Researcher: The target is an archaeal polymerase beta nucleotidyltransferase domain-containing protein, possibly a single domain: MNKEKIEQDLEFLKSDEKVLSILVFGSTVKGNTNEKSDIDICIVAPEKKPWKVLKKIYSNVNTEKKNYDVHTFEELSLRLKHRVMENHTPIWIRNKRKLEEYFYKYRKLWQDQAKARGVA

The starting binder is a nanobody: QVQLQESGGGLVQPGGSLRLSCAASGFFLSDYGMYWVRQAPEKGLEWVSTILPDDGTTYYKDSVKGRFTVSRDNAKNTLYLQMNSLKPEDAAQYYCARAFLSGGGFAYRGQGTQVTVSS

A model of the two together, with the target as the first chain:
């Protein structure tokens, strides 16, 4: 995984103050791929509708050519949000404190749901 | 290995109804926001509807509100679009997608299903 290339390809997102971070997650982070795999990218943009974020990316980047599988954090299920929070490589973070505060909300929601279902 | 397969299109009269299906494999529909988009001949892609995971919050293009209903069956891993009161302007190739694109390439869509509205 080439973090500098990913950051360069997505640099246009840095000018959007509503974009909080760019993360890589999934099997690419674990490094255990036995076949050609997409690079799973997660954009954290709490105050922006997911389709507007994706539209901007696909208008500026040939994601198919780059093998980028782009997601927004906000349109992932709580289960996948938890996975991203627990295991990712940061490509770029606008404000680490804001990101941690935002993630704390979902970590607490995950803990509350796990307790309610009897799942640790 | 992500695959989406749309079906259920066809020819209907104005005012008629169709139900589109989108069978997903390689991922769980319950984990992602899902989209319906459409493309008429020589036109760009047009967003139609979105359904979010967890609580199933839905969004619709203004021109289809009240006529179209997006839903999913997580057990069958299948997305649906119920289309009622169809108009000639709804005629298009319909695609389900995990990532919506406007004016550009596609991330994860099937081959689409044709909806034709004519008297």
């Amino acid at each position: 995984m080439n973090k500098e290339k990913i950051e360069q390809d997505l640099e246009f997102l840095k000018s959007d103050e509503k974009v909080l971070s760019i993360l890589v997650f999934g099997s690419t982070v674990k490094g255990n791929t036995n076949e050609k795999s997409d690079i799973d990218i997660c954009i954290v943009a709490p105050e922006k509708k997911p389709w507007k974020v994706l539209k901007k990316i696909y208008s500026n980047v040939n994601t198919e050519k780059k093998n980028y599988d782009v997601h927004t954090f906000e349109e992932l299920s709580l289960r996948l949000k938890h996975r991203v929070m627990e295991n990712h490589t940061p490509i770029w973070i606008r404000n680490k404190r804001k990101l941690e505060e935002y993630f704390y909300k979902y970590r607490k929601l995950w803990q509350d749901q796990a307790k309610a279902r009897g799942v640790a | 290995q992500v695959q989406l397969q749309e079906s259920g299109g066809g020819l209907v009269q104005p005012g008629g109804s169709l139900r589109l299906s989108c069978a997903a494999s390689g991922f769980f529909l319950s984990d992602y926001g899902m989209y319906w988009v459409r493309q008429a001949p020589e036109k760009g892609l047009e967003w139609v509807s979105t359904i979010l995971p967890d609580d199933g919050t839905t969004y619709y293009k203004d021109s289809v509100k009240g006529r179209f209903t997006v839903s999913r069956d997580n057990a069958k891993n299948t997305l649906y679009l119920q289309m009622n009161s169809l108009k000639p302007e709804d005629a298009a190739q319909y695609y389900c997608a995990r990532a919506f694109l406007s004016g550009g390439g596609f991330a994860y869509r099937g081959q689409g299903t044709q909806v034709t509205v004519s008297s």

Where is the site?

Modeller: It includes target W51, Y58, D69, H71 and the stretch from E75 to L80. Numbering runs sequentially along each chain, without an antibody scheme. All structures and effects here are computed predictions, not measurements.

Researcher: Each candidate is compared with the parent sequence, the best nanobody so far. What does L52->R do in CDR2?

Modeller: Predicted affinity is lower. Leucine rests against target E75. Arginine could complement that charge, but the candidate has no reliable pose to interpret.

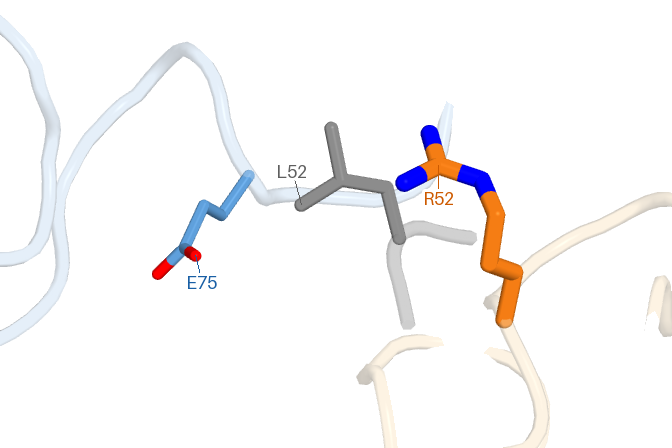
L52->R near target E75, with the old side chain gray, the new one orange and target residues blue. Only one of the repeated predictions is pictured each time, with dashes for its possible hydrogen bonds; the discussion ignores those that don't recur across predictions.

Researcher: And R98->G in CDR3?

Modeller: It ranks better and becomes the parent sequence. The salt bridge to target D69 disappears, as does binder T50's contact with target W51, while binder A99 gains a backbone hydrogen bond to target Y58. Glycine's flexibility may let the loop settle differently.

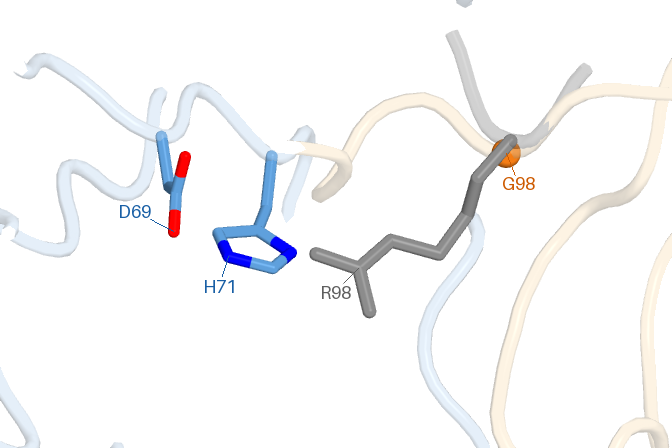
R98->G near target D69 and H71.

Researcher: What about L52->R/G98->R/F100->S?

Modeller: Predicted affinity is higher, and all three carry forward. Binder R52 only grazes target P50, E74 and E75, R98 restores the salt bridge, and S100 meets target H71 as phenylalanine does. Binder A99 loses its hydrogen bond, but L101 gains packing against target L54 and I57. Only F100->S separates this from the first candidate, so the smaller residue seems to help here, perhaps by making room for the loop.

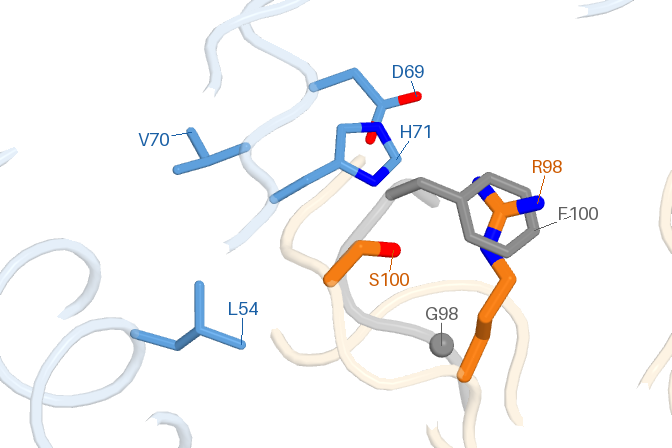
F100->S and G98->R near target L54, D69, V70 and H71.

Researcher: How does A99->F fare in CDR3?

Modeller: It ranks far worse. Alanine lightly brushes target L54 and E75, and phenylalanine leaves the pose uncertain. There may be no room for a ring.

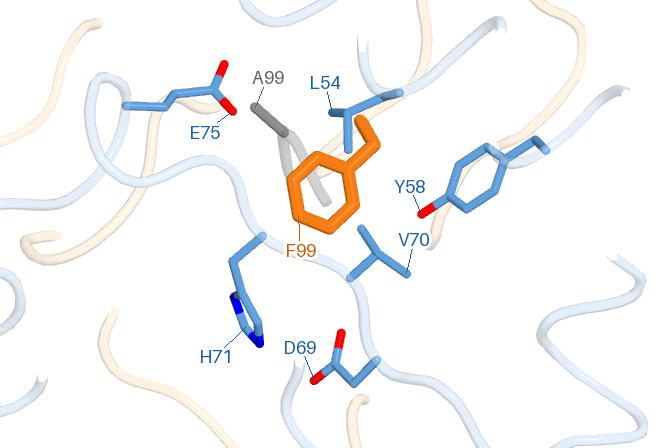
A99->F near target L54, Y58, H71 and E75.

Researcher: And Y32->D in CDR1?

Modeller: This is expected to be a much weaker binder. Tyrosine lies against target H71, L76 and L80, a largely nonpolar patch that probably suits a short, charged aspartate poorly. No dependable pose emerges.

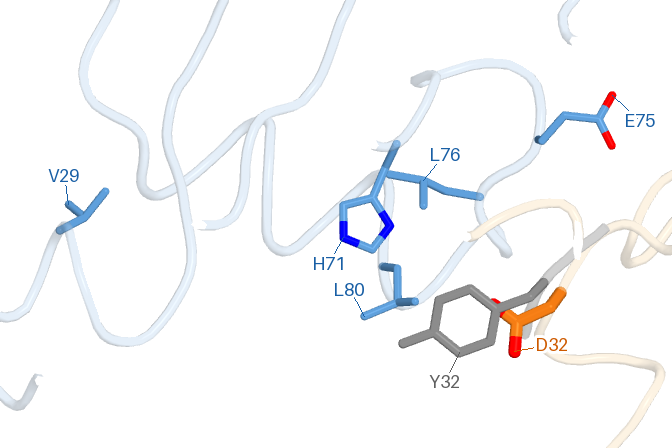
Y32->D near target H71, L76 and L80.

Researcher: What follows from R52->Y/L101->Q/G103->D?

Modeller: Predicted affinity is far lower. Binder Y52 packs against target P50 and E75, while D103 loses glycine's faint contact with target E64. Binder L101 nestles among target L54, I57, Y58, T63 and V70, with a backbone hydrogen bond to the last. Glutamine retains only target Y58 as a partner. Lost hydrophobic packing is a plausible cause, though the replacements are not separated.

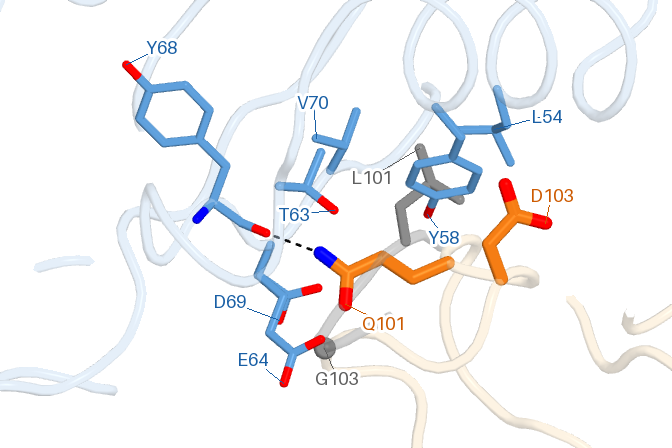
L101->Q and G103->D near target L54, Y58, E64 and V70.

Researcher: And S30->Q/R52->N/R98->N, across all three CDRs?

Modeller: The candidate ranks far worse. In the parent sequence, S30 skims target S77, R52 makes only light contacts, and R98 pairs with target D69. The new pose is unreliable, and no single replacement can be blamed.

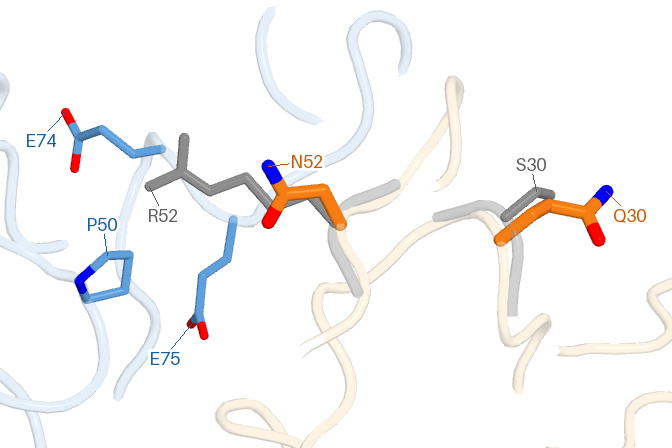
R52->N and S30->Q with target P50, E74 and E75.

Researcher: What does G33->S do in CDR1?

Modeller: It is expected to reduce affinity sharply. The backbone hydrogen bond to target E75 survives, but the nanobody shifts. Binder Y32 gains a hydrogen bond to target H71 and binder A107 reaches target Y58, while binder Y35 and W47 lose target W51, and Y35 also loses target L54. Even a small side chain may crowd this close backbone approach.

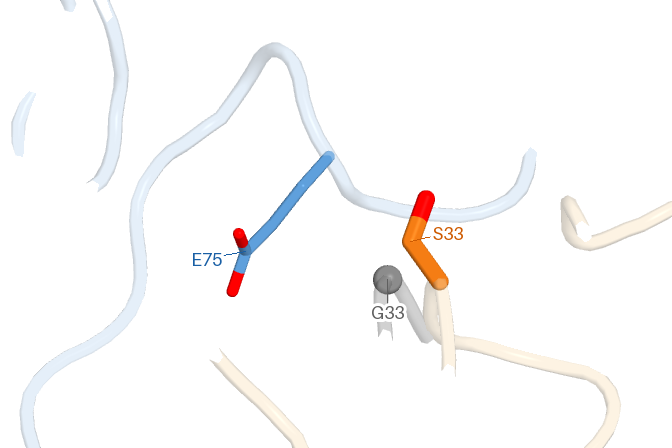
G33->S near target E75.

Researcher: And G104->H in CDR3?

Modeller: Predicted affinity is about the same, so the parent sequence stays. Glycine's backbone hydrogen bond to target Y58 goes, and histidine finds no lasting partner. Binder A99 packing against target E75 and a backbone hydrogen bond from binder S102 to target T63 may compensate.

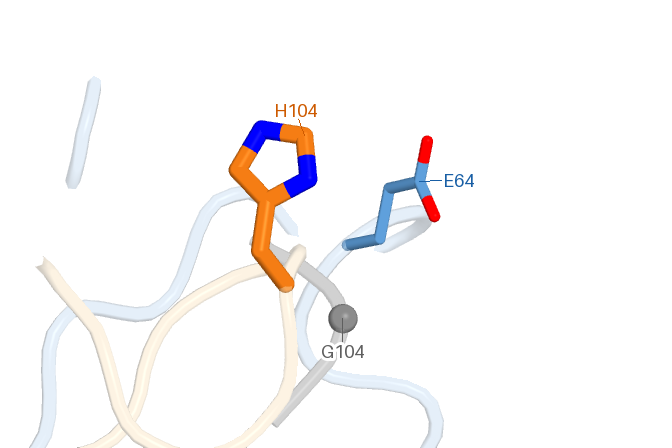
G104->H near target E64.

Researcher: How about L101->Y?

Modeller: It is expected to hurt. Tyrosine keeps the backbone hydrogen bond and contacts with target I57, Y58 and T63, but loses packing against target L54 and V70. Binder F106 also loses target L54. The ring seems to fit less well, despite new hydrogen bonds from binder S100 and S102 to target D69 and Y68.

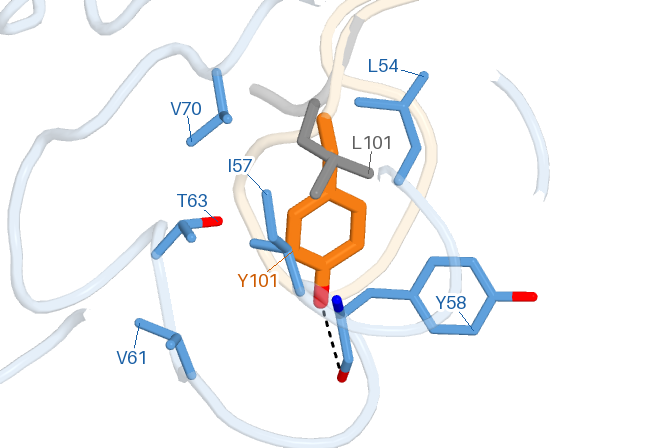
L101->Y near target L54, I57, Y58, T63 and V70.

Researcher: And A99->Y?

Modeller: Predicted affinity is much lower. Alanine's light contacts with target L54 and E75 give way to an uncertain pose. As with phenylalanine, bulk is the likely problem.

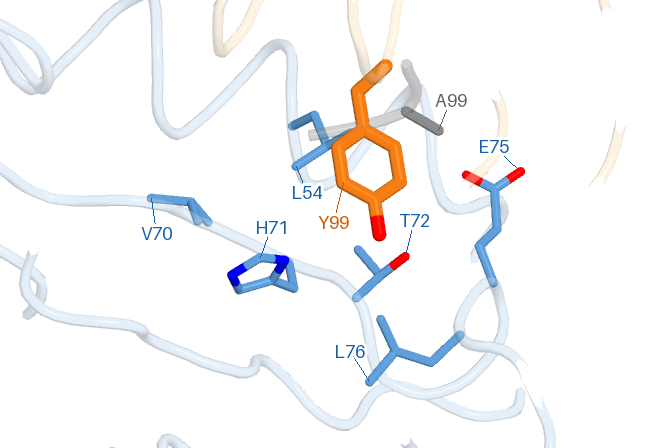
A99->Y near target L54, V70, H71 and E75.

Researcher: What about S102->D/G105->S/F106->Y in CDR3?

Modeller: Together they rank far worse. In the parent sequence, S102 lies against target D69, G105 grazes target Y58, and F106 meets target L54. Aspartate might repel target D69, but without a trustworthy pose or separate replacements, that is conjecture.

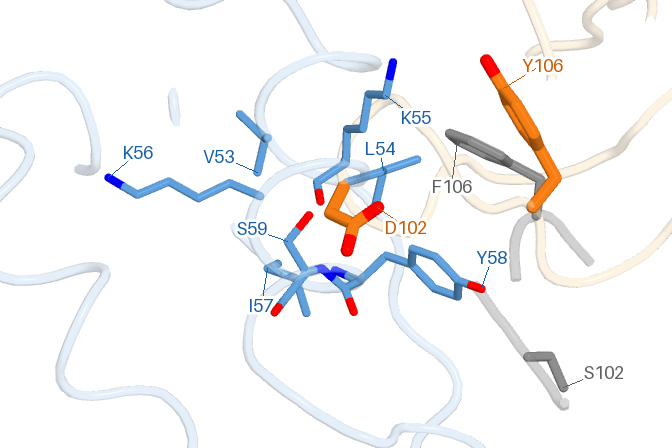
S102->D and F106->Y laid onto the parent sequence's pose, near target L54, I57 and Y58.

Researcher: And F27->E/Y32->L/D54->L, in CDR1 and CDR2?

Modeller: That is expected to be a far weaker binder. Binder F27 has no stable contact, but Y32 covers the patch around target L76, and binder D54 touches target S77 and hydrogen-bonds to the backbone of target L78. Leucine offers neither a ring nor a side-chain acceptor. Either loss could matter, and the pose is unresolved.

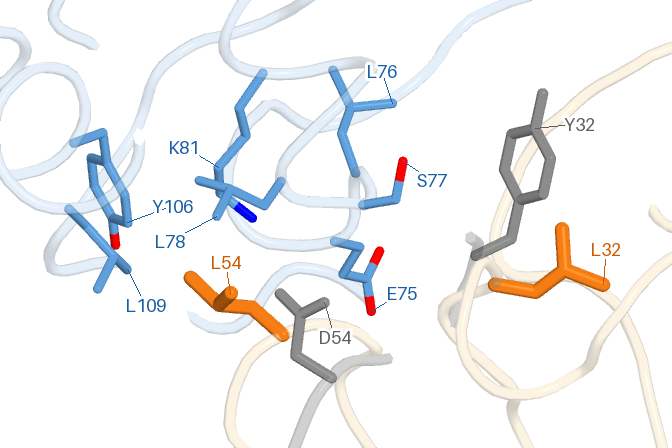
D54->L and Y32->L near target L76, S77 and L78.

Researcher: What does A99->H do?

Modeller: It is expected to hurt greatly. Where alanine fits beside target L54 and E75, histidine gives no reliable pose. Three different rings behaving alike suggest a size limit.

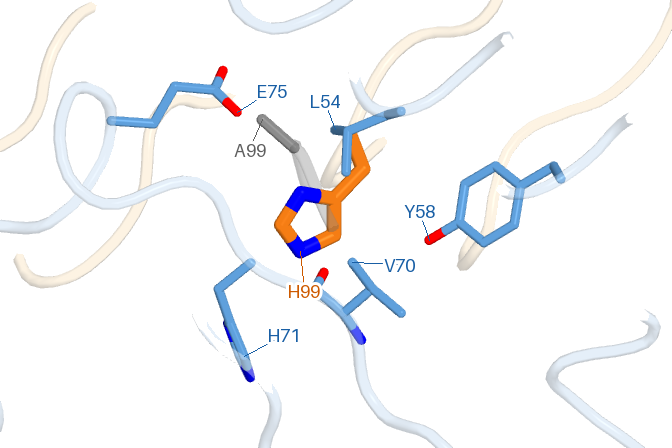
A99->H near target L54, Y58, H71 and E75.

Researcher: And F27->P in CDR1?

Modeller: Predicted affinity is much higher, and this becomes the parent sequence. Neither residue contacts the target consistently, so contacts do not explain the gain. Proline may restrain CDR1 in a favorable shape.

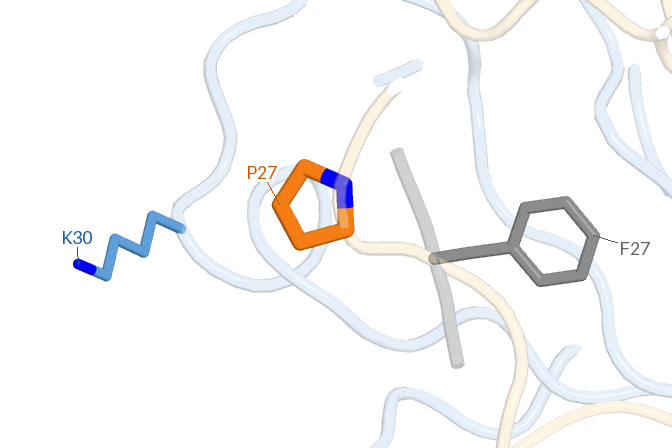
F27->P with target K30.

Researcher: How does L101->K fare?

Modeller: It ranks far worse. Lysine would bring a charge to leucine's place among target L54, I57, Y58 and V70, where burial is probably costly. The candidate cannot be placed with confidence.

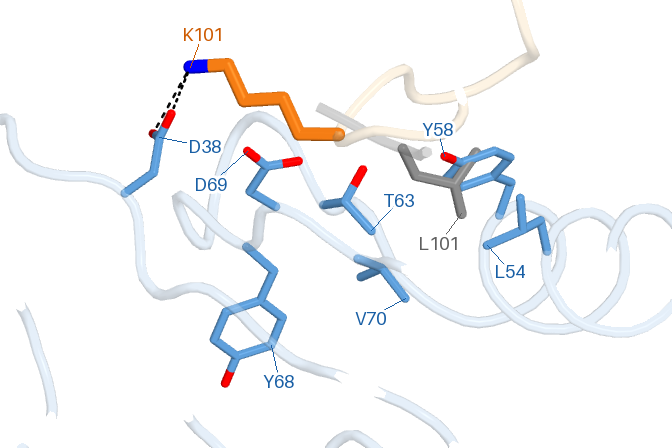
L101->K near target L54, Y58, T63 and V70.

Researcher: And D31->V in CDR1?

Modeller: It is expected to reduce affinity. Aspartate hydrogen-bonds to target S77 through backbone and side chain, touches target L80 and forms a salt bridge with target R79. Valine merely brushes target S77, and binder Y32 and P53 lose some packing. The polar pairing probably helps seat these loops.

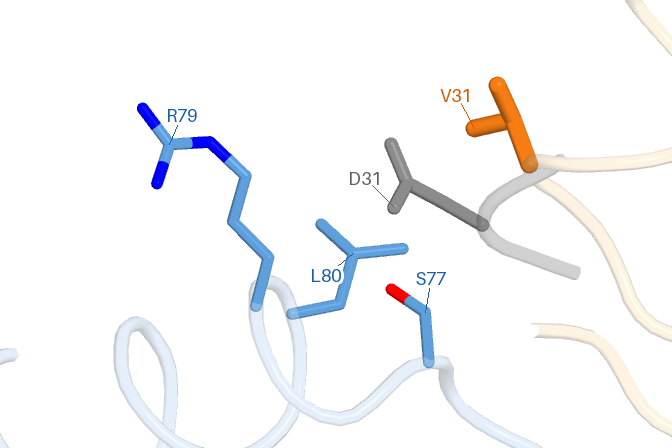
D31->V near target S77, R79 and L80.

Researcher: Which candidate ranks best overall?

Modeller: The one carrying F27->P/L52->R/F100->S, which ranks far better than the start and has a confidently predicted interface: QVQLQESGGGLVQPGGSLRLSCAASGPFLSDYGMYWVRQAPEKGLEWVSTIRPDDGTTYYKDSVKGRFTVSRDNAKNTLYLQMNSLKPEDAAQYYCARASLSGGGFAYRGQGTQVTVSS

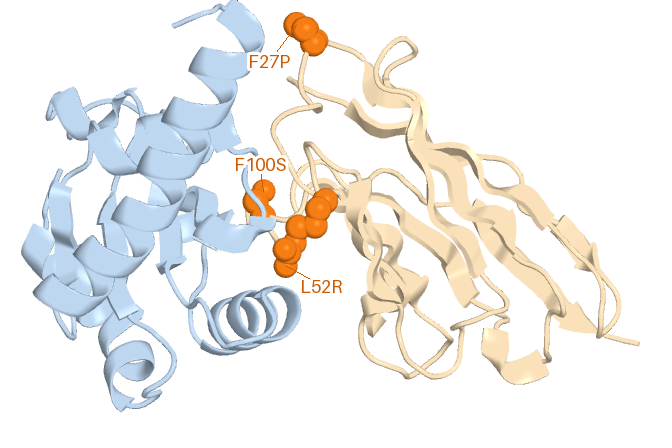
The final complex, with the target pale blue, the binder pale orange and side chains differing from the start as orange spheres.

Researcher: What does this target want from a binder?

Modeller: The predictions favor leucine at binder position 101, filling the hydrophobic patch of target L54, I57, Y58 and V70. Along target E75 to L80, they favor the binder's acidic D31, aromatic Y32 and tiny G33. Binder Y35, W47 and F106 cover target W51, and binder P53 and D54 meet target S77, though none is varied alone.

They also favor proline at binder position 27, small alanine at 99, and serine at 100 alongside R52. Arginine 52 is no gain by itself, and binder R98's salt bridge is dispensable in the starting design. They argue against rings at 99, a charge or a tyrosine ring at 101, serine at 33, aspartate at 32 and valine at 31.